The target is a glycosyltransferase subfamily 4-like N-terminal domain-containing protein from a Gammaproteobacteria bacterium.

Target sequence: MKIGQIFLDLSASSSDERFIELVAALAEQGVEQHVLVAGARLARRLADIPKVWVGPVVLTPVMAYCLMPDVDLVHVHEIRSGQAGLLLTLTRSIPFVITASRDQARQRNPISRSVFRRAARTIASNGSTPSAALAEKHRRIYAETVTAWRRGLR

Starting nanobody, numbered sequentially along the chain: QVQLVESGGGLVQAGGSLRLSCAASGRTFSLYTFGWFRQAPGKERDIVAAIGYGDGGTYYADSVKGRFTISRDNAKNTVYLQMNSLKPEDTAVYYCNAVRLDEETGAVFNSWGQGTQVTVSS

Predicted structure:
């Protein structure tokens, strides 16, 4: 199973560390990942992880949409990258899941409503879970989402 | 909302060149991101190249890097794909795609052309 990861957040290094930990733990569990990020330093750190392909740095959701190769599912890590997920679903029939806080999921602006209406799954961002357990939970969500998506295309 | 019409496909020998055109009609051509996709028989549609608006840059699939060039002419409302050093593996129906995301409203505009056949003989 091949997963696209889109992380466009530039606001905090602690978010970068949690994202790296998730990607690394998924890679250790054999998940193939194509990763697009806005941070050049983050992209360089991710490039060291086996079985992870890191694309060119992308600054906008439309660039991320254009540069995502064919994958089974895309995981977007904030509402802005959720717009890339929306484009991928509508044009290429690729489902997406979104990690969001409760506050983000409650936003009522048109962009947030469009993203959360079309997301195949929303993953809570309360991250006290150890990295290996977090990765196993994500693998389960990815597999369930892909299975349900393929059935719904009938 | 934009309508797209591809042209320039045809039969060509391996090693040859073709230029595909995608003529766009409608408003706001300059705000769209364009892509070329291709679909070979029995395969899924794959991205080939994309070009952003403004300084959004260009993208090429690894299989076409150095051989294909995407460009746009905002004065003519046309997007091009220059395909050089063609291989039999490039045989497919080529589709033009236009997307625009309105960041204020969240609206998505997505349009496809009808496709143009490219056949590369060995």
């Amino acid at each position: 199973m091949k997963i696209g990861q889109i992380f466009l957040d530039l606001s905090a290094s602690s978010s970068d560390e949690r994202f790296i930990e998730l990607v690394a733990a998924l890679a250790e569990q054999g998940v193939e990942q194509h990763v697009l990020v806005a941070g050049a330093r983050l992209a360089r750190r991710l490039a060291d992880i086996p079985k992870v392909w890191v694309g060119p740095v992308v600054l906008t959701p439309v660039m991320a949409y254009c540069l995502m190769p064919d994958v089974d599912l895309v995981h977007v890590h904030e509402i802005r990258s959720g717009q890339a997920g929306l484009l991928l679903t509508l044009t290429r029939s690729i489902p997406f899941v979104i990690t969001a806080s409760r506050d983000q999921a409650r936003q009522r602006n048109p962009i947030s409503r469009s993203v959360f209406r079309r997301a195949a799954r929303t993953i809570a961002s309360n991250g006290s879970t150890p990295s290996a357990a977090l990765a196993e939970k994500h693998r389960r969500i990815y597999a369930e989402t892909v299975t349900a998506w393929r059935r719904g295309l009938r | 909302q934009v309508q797209l019409v591809e042209s320039g496909g045809g039969l060509v020998q391996a090693g040859g060149s073709l230029r595909l055109s995608c003529a766009a009609s409608g408003r706001t051509f300059s705000l769209y991101t364009f892509g070329w996709f291709r679909q070979a028989p029995g395969k899924e549609r794959d991205i080939v190249a994309a070009i952003g608006y403004g300084d959004g840059g260009t993208y090429y699939a690894d299989s076409v890097k150095g051989r294909f060039t995407i460009s746009r002419d905002n004065a003519k409302n046309t997007v091009y794909l220059q395909m050089n050093s063609l291989k039999p593996e490039d045989t497919a129906v080529y589709y033009c795609n236009a997307v625009r995301l309105d960041e204020e409203t969240g609206a998505v505009f997505n349009s496809w052309g009808q496709g143009t056949q490219v056949t590369v003989s060995s």

Every structure and outcome here reflects how a prediction model sees the interface, and none was measured in a lab.

Step 1 mutates the nanobody's glycine 56 to leucine in CDR2 and glutamate 104 to glycine in CDR3. The pair scores above the starting design and becomes the running best. Leu56 rests against the target's Met63, a flexible hydrophobic partner that glycine only grazed. Gly104 just brushes target Ile111, but its neighbour Glu103 now lies against target Pro61 and forms a salt bridge with target Arg80. Binder Tyr59 also gains a hydrogen bond to the backbone of target Asp70, while binder Thr33 leaves target Val62. Glycine may let the loop place Glu103 better, though the two mutations cannot be credited separately.

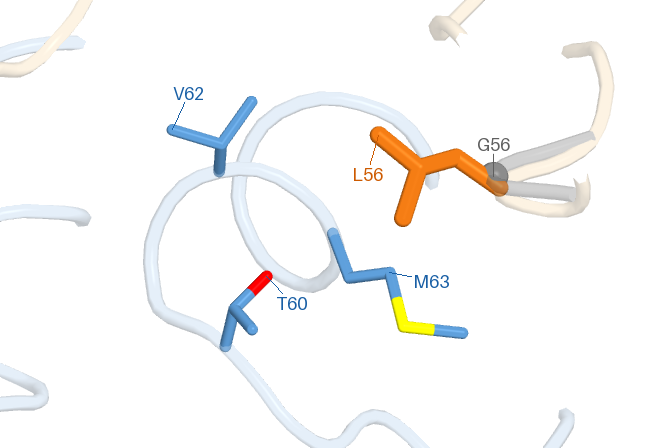
Glycine 56 to leucine near target Thr60, Val62 and Met63, with the old binder laid onto the new pose (old residue gray, new orange, target blue). Here and below, any dashes link polar atoms that lie close in one sampled model; the text follows the consensus of the predictions, so the two can differ.

Step 2 changes glycine 52 to phenylalanine in CDR2 and valine 108 to isoleucine in CDR3. Computed binding goes up, and both are carried forward. Gly52 hardly reached the target's Cys66, whereas the phenyl ring covers both Cys66 and Met63. Ile108 keeps valine's contact with target Leu87 and extends to Leu86. Binder Thr33 shifts from target Tyr65 and Cys66 back to Val62. Both mutations put more nonpolar surface against hydrophobic helix residues, which plausibly explains the gain.

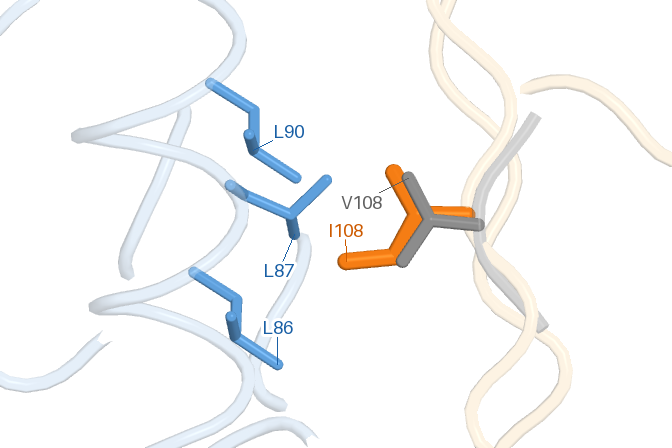
Valine 108 to isoleucine, with target Leu86, Leu87 and Leu90.

Step 3 takes phenylalanine 52 to glycine and glycine 104 to glutamate. This variant comes out far behind the running best in the prediction. The ring's cover of target Met63 and Cys66 is gone, Gly52 merely skims target Val62, and Glu104 finds no steady partner. The nanobody also docks differently, so the ring, the loop glycine or both may help set its orientation.

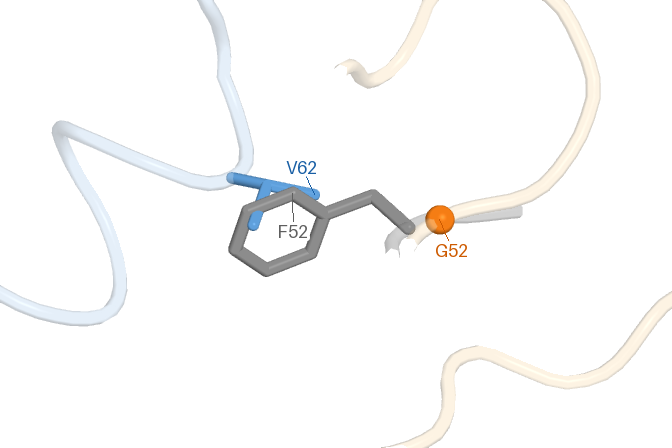
Phenylalanine 52 to glycine near target Val62, with the old binder laid onto the new pose.

Step 4 makes two CDR3 mutations, glutamate 103 to tyrosine and threonine 105 to phenylalanine. Together they are predicted to be very harmful. Tyr103 leans on target Ile111 but gives up the salt bridge to Arg80, and Phe105 only brushes target Pro110, much as threonine did. Binder Leu101 also slides from target Pro61 to Leu87. The added aromatic surface seems a poor exchange for the charge pair.

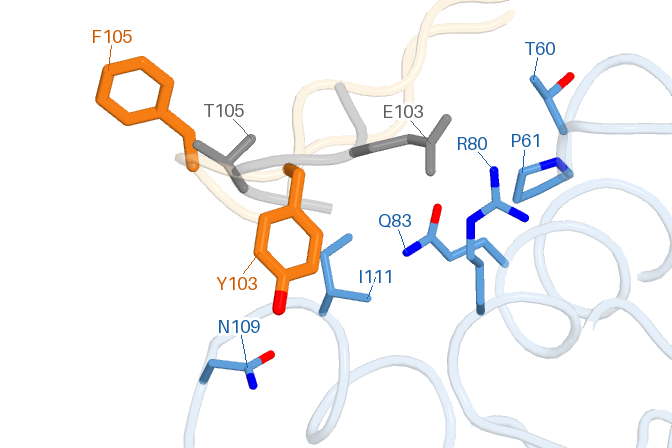
Glutamate 103 to tyrosine and threonine 105 to phenylalanine, with target Pro61, Arg80, Gln83 and Ile111.

Step 5 changes aspartate 102 to glutamate and glycine 104 to arginine, both in CDR3. The variant scores about level with the running best, which stays. Residue 102 has no lasting contact in either form, and Arg104 loses only glycine's faint touch on target Ile111. These side chains probably face solvent, where charge is easily accommodated.

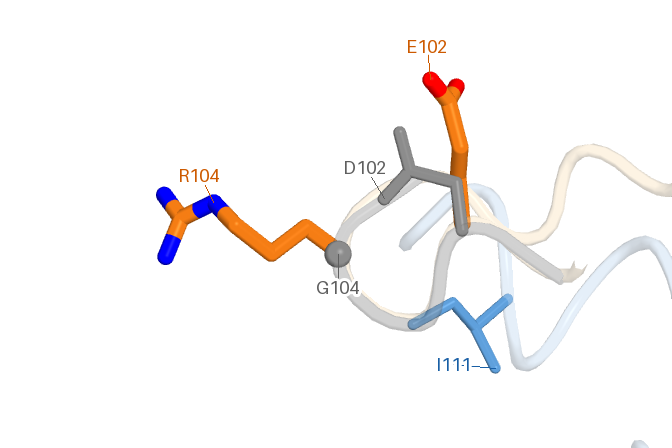
Glycine 104 to arginine and aspartate 102 to glutamate, with target Ile111.

Step 6 mutates leucine 101 to proline and isoleucine 108 to proline in CDR3. Computed binding drops sharply. Leu101 had nestled among target Pro61, Val62 and Gln83, and Ile108 against Leu86 and Leu87, but the variant cannot be placed on the target with confidence. Proline has less reach, restricts the backbone and lacks an amide hydrogen, so both the hydrophobic contacts and the loop's shape may suffer.

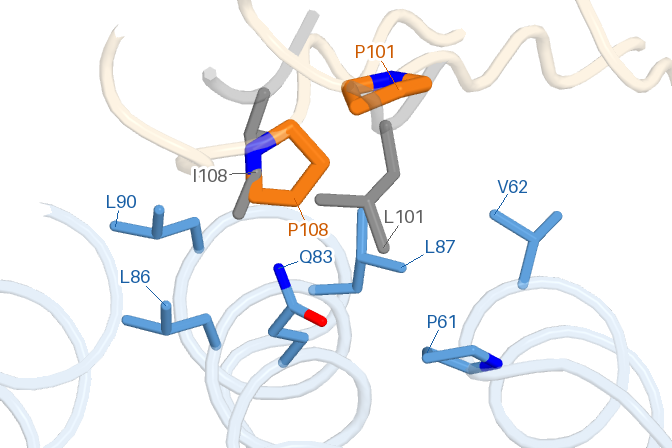
Leucine 101 to proline and isoleucine 108 to proline, laid onto the earlier design's pose, with target Pro61, Val62, Gln83, Leu86 and Leu87.

Step 7 pairs threonine 33 to glutamine in CDR1 with threonine 105 to tyrosine in CDR3. The result is expected to be a much weaker binder. Gln33 still meets target Val62, while Tyr105 loses threonine's light touch on target Pro110 and Ile111. Further away, binder Ala50 leaves target Cys66, and binder Trp112 loses its hydrogen bond to the backbone of target Thr91. A longer polar side chain beside Val62 could be nudging the interface, though the tyrosine may contribute too.

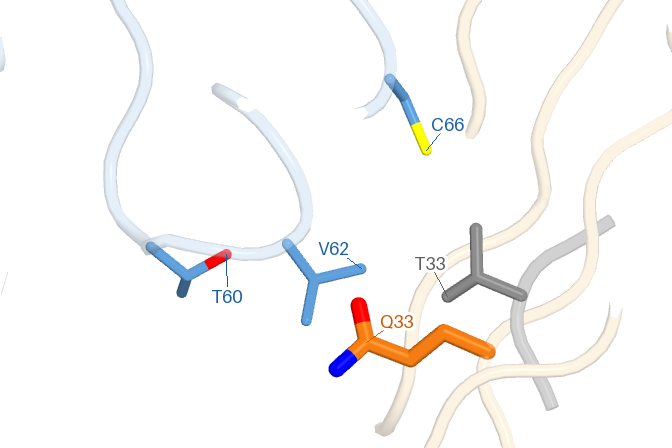
Threonine 33 to glutamine, with target Thr60, Val62 and Cys66.

Step 8 changes valine 99 to isoleucine and aspartate 102 to glutamate in CDR3. It scores below the running best. Ile99 retains valine's contacts with target Tyr65 and Leu87 and adds Val62, while Glu102 remains unengaged, so the contacts do not explain the loss. Since Glu102 was tolerated in step 5, crowding by the larger isoleucine is a reasonable guess.

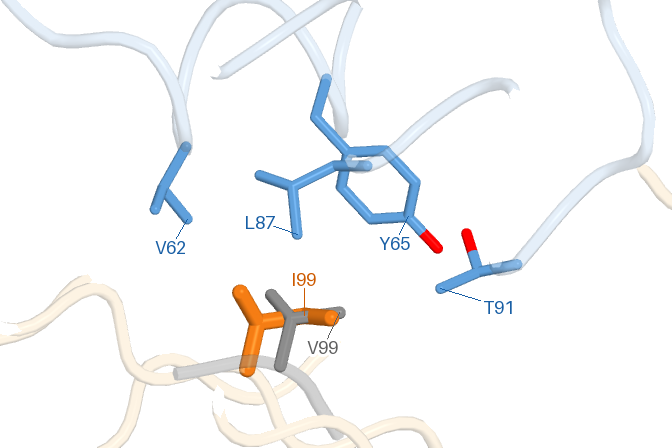
Valine 99 to isoleucine among target Val62, Tyr65, Leu87 and Thr91.

Step 9 tries phenylalanine 52 to arginine with isoleucine 108 to phenylalanine. The prediction puts it far behind. No reliable pose emerges, so only the old contacts offer clues. Arginine brings a charge to the nonpolar patch at target Met63 and Cys66, and a rigid ring may fit against target Leu86 and Leu87 less well than isoleucine does.

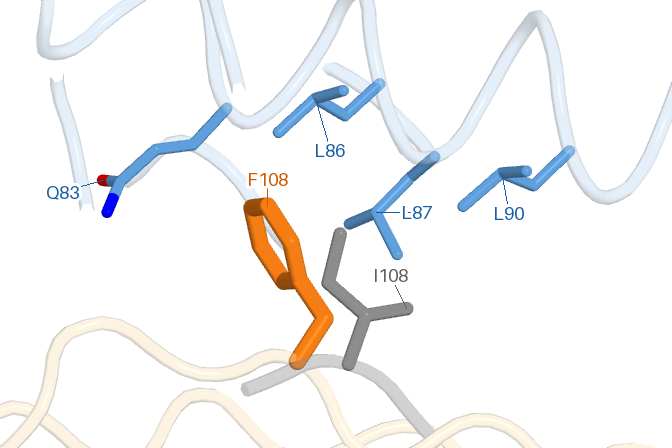
Isoleucine 108 to phenylalanine, with target Gln83, Leu86, Leu87 and Leu90.

Step 10 mutates threonine 33 to valine and glutamate 103 to aspartate. Computed binding falls steeply, and the nanobody's placement becomes uncertain. Valine matches the shape of the threonine beside target Val62 but lacks its hydroxyl. Aspartate keeps the charge that paired with target Arg80 but is a carbon shorter and may not reach. Either small difference could be responsible.

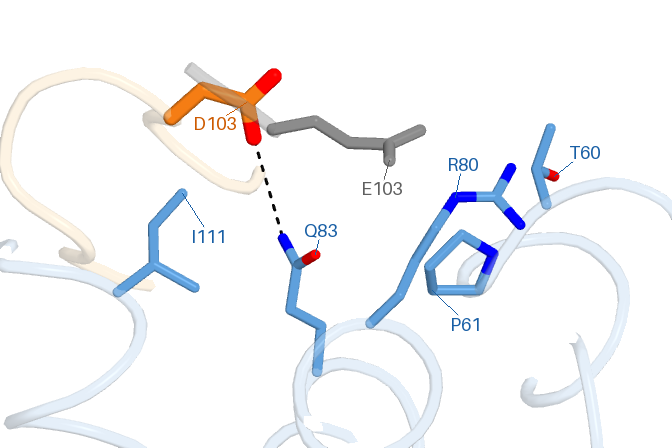
Glutamate 103 to aspartate, with target Pro61, Arg80 and Gln83.

Step 11 changes phenylalanine 52 to tryptophan and leucine 101 to tyrosine. The pair scores far below the running best. Trp52 covers target Met63 and Cys66 as phenylalanine did. Tyr101 makes a hydrogen bond to target Gln83 but abandons Pro61 and Val62, and binder Ala50 loses target Cys66. The bigger rings may disturb a close hydrophobic fit that a hydrogen bond cannot replace.

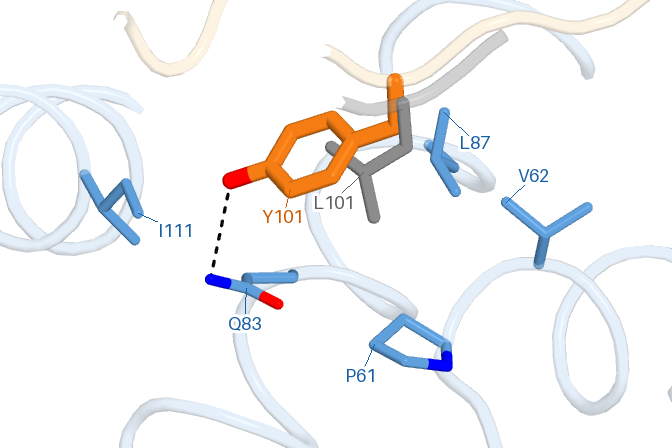
Leucine 101 to tyrosine, with target Pro61, Val62, Gln83 and Leu87.

Step 12 combines leucine 56 to tyrosine with leucine 101 to phenylalanine. This is predicted to be strongly harmful. Tyr56 settles against target Thr60, which Leu56 only grazes in the running best. Phe101 keeps target Val62 and Gln83 but trades Pro61 for Leu87. Both aromatics tried at 101 lose Pro61, suggesting that leucine's shape suits this spot, although neither was tested alone.

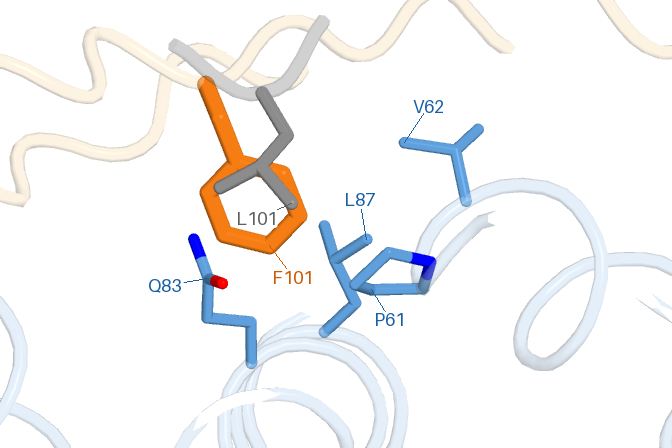
Leucine 101 to phenylalanine among target Pro61, Val62, Gln83 and Leu87.

Step 13 mutates aspartate 102 to asparagine and asparagine 110 to alanine in CDR3. It comes out ahead in the prediction and becomes the running best. Asn102 lightly touches target Gln83, where aspartate had no steady contact, and Ala110 sits against target Thr91 as asparagine did. Binder Val99 picks up target Val62, while binder Trp112 loses its packing against Thr91. These modest shifts do not clearly explain the gain, but removing a charge and trimming a polar side chain may lower the cost of shedding water.

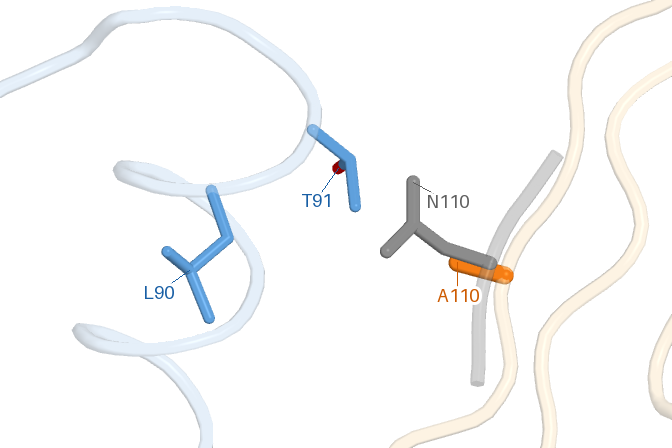
Asparagine 110 to alanine beside target Leu90 and Thr91.

Step 14 changes tyrosine 59 to lysine in CDR2 and threonine 105 to isoleucine in CDR3. A much weaker binder is expected. Tyr59 spanned target Pro56 and Leu67, whereas lysine keeps only Leu67 and brings a charge to a nonpolar surface. Ile105 scarcely reaches target Pro110, and nearby binder Glu103 loses both target Pro61 and the Arg80 salt bridge. The damage could come from either loop.

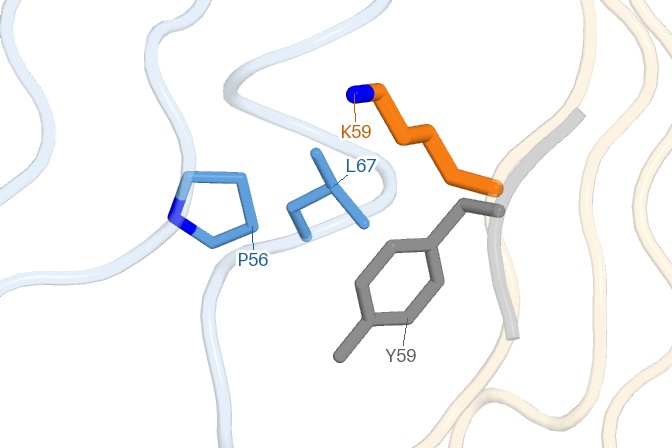
Tyrosine 59 to lysine, with target Pro56 and Leu67.

Step 15 takes leucine 56 to glutamate in CDR2 and alanine 107 to glutamate in CDR3. The pair is predicted to be harmless but no real help, so the running best stays. Leu56 by now only skims target Leu59, Thr60 and Met63, and glutamate still skims the latter two. Residue 107 has no stable contact either way. Both positions appear peripheral enough to accept a charge.

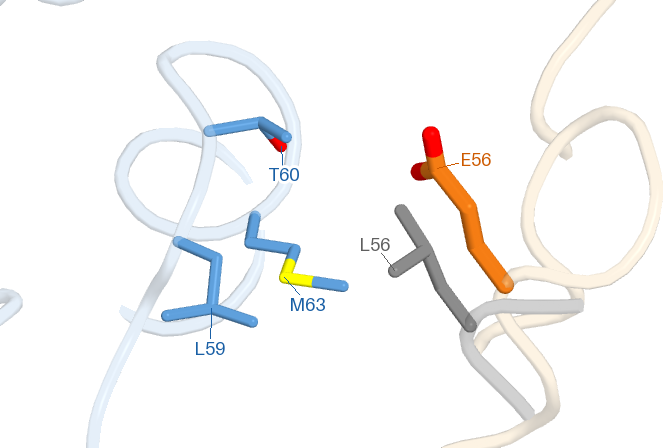
Leucine 56 to glutamate near target Leu59, Thr60 and Met63.

Step 16 mutates phenylalanine 52 to arginine and alanine 110 to histidine. Computed binding goes down a long way. Arg52 keeps target Met63 but loses Cys66, while His110 reaches target Leu90 as well as Thr91. Other hydrophobic contacts appear, though binder Glu103 slips off target Pro61. Both variants carrying Arg52 fare badly, consistent with a patch that prefers an uncharged ring, but histidine's bulk may also matter.

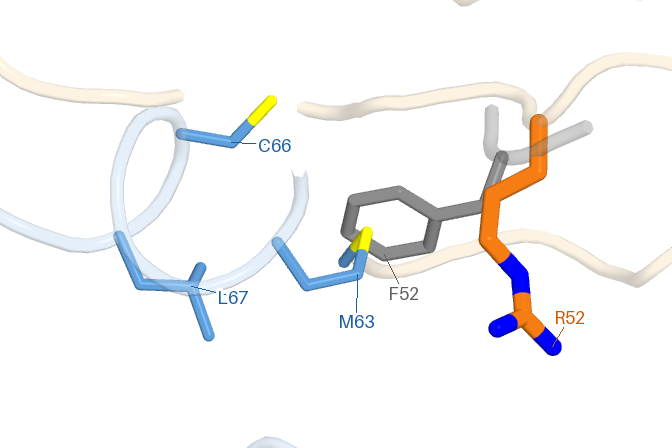
Phenylalanine 52 to arginine, with target Met63, Cys66 and Leu67.

Step 17 pairs tyrosine 59 to valine in CDR2 with asparagine 97 to glycine in CDR3. It scores far below the running best and yields no trustworthy pose. Asn97 had rested against target Tyr65 and hydrogen bonded to it, using a side chain that glycine lacks. Valine is probably too short to span target Pro56 and Leu67, so separate anchors may be lost at once.

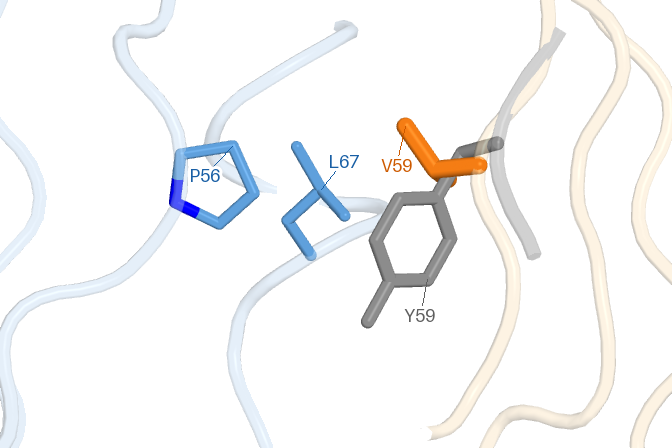
Tyrosine 59 to valine beside target Pro56 and Leu67.

Step 18 changes threonine 105 to isoleucine and glycine 106 to leucine in CDR3. The variant comes out behind in the prediction. Ile105 loses threonine's faint contact with target Pro110 and Ile111. Leu106 presses against target Gln83, Leu86 and Ile111, where glycine made little contact, but binder Ile108 lets go of target Leu87. The leucine may displace that contact, or the loop may need glycine's flexibility.

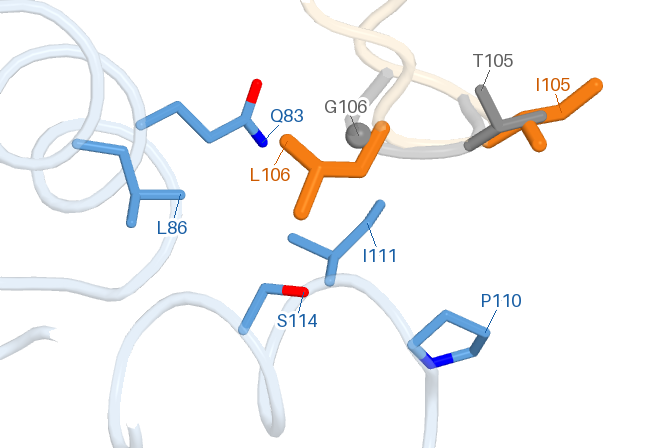
Glycine 106 to leucine and threonine 105 to isoleucine, with target Gln83, Leu86, Pro110 and Ile111.

The overall best is the design from step 13, which differs from the start by Phe52, Leu56, Asn102, Gly104, Ile108 and Ala110. It scores far above the starting nanobody, and its interface is predicted with confidence.

Final sequence: QVQLVESGGGLVQAGGSLRLSCAASGRTFSLYTFGWFRQAPGKERDIVAAIFYGDLGTYYADSVKGRFTISRDNAKNTVYLQMNSLKPEDTAVYYCNAVRLNEGTGAIFASWGQGTQVTVSS

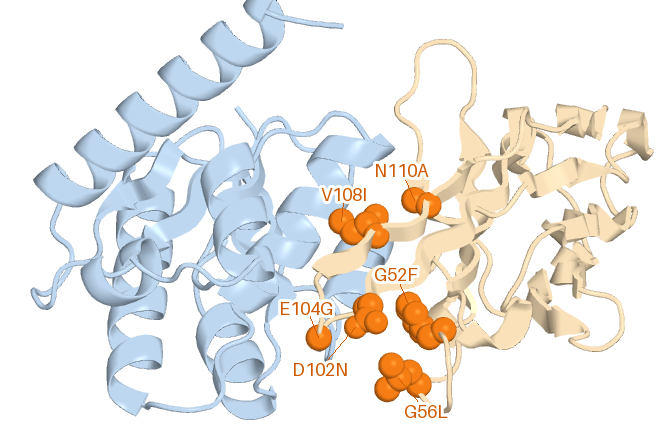
The whole final complex, with the target pale blue, the binder pale orange and the side chains that differ from the start as orange spheres.

For this target, the predictions favor closely fitted nonpolar side chains against its helices. That means phenylalanine at binder position 52 over target Met63 and Cys66, tyrosine at 59 across Leu67 and the loop residue Pro56, valine at 99 against Val62, Tyr65 and Leu87, leucine at 101 among Pro61, Val62 and Gln83, and isoleucine at 108 on Leu86 and Leu87. Small residues complete the fit, with binder Thr33 at target Val62 and binder Ala110 at target Thr91.

The favored polar contacts are binder Glu103 with target Arg80 and binder Asn97 with target Tyr65. The framework adds backbone-mediated hydrogen bonds from Arg45 to target Asp70 and from Trp112 to target Thr91. Binder positions 56, 102, 104 and 107 look more forgiving.

The predictions argue against positive charge at binder positions 52 or 59, aromatics at 101, prolines at the CDR3 contact positions, replacing Thr33, Asn97 or Glu103, and adding bulk where a side chain already fits. Because the mutations all came in pairs, each of these preferences is an inference about computed binding.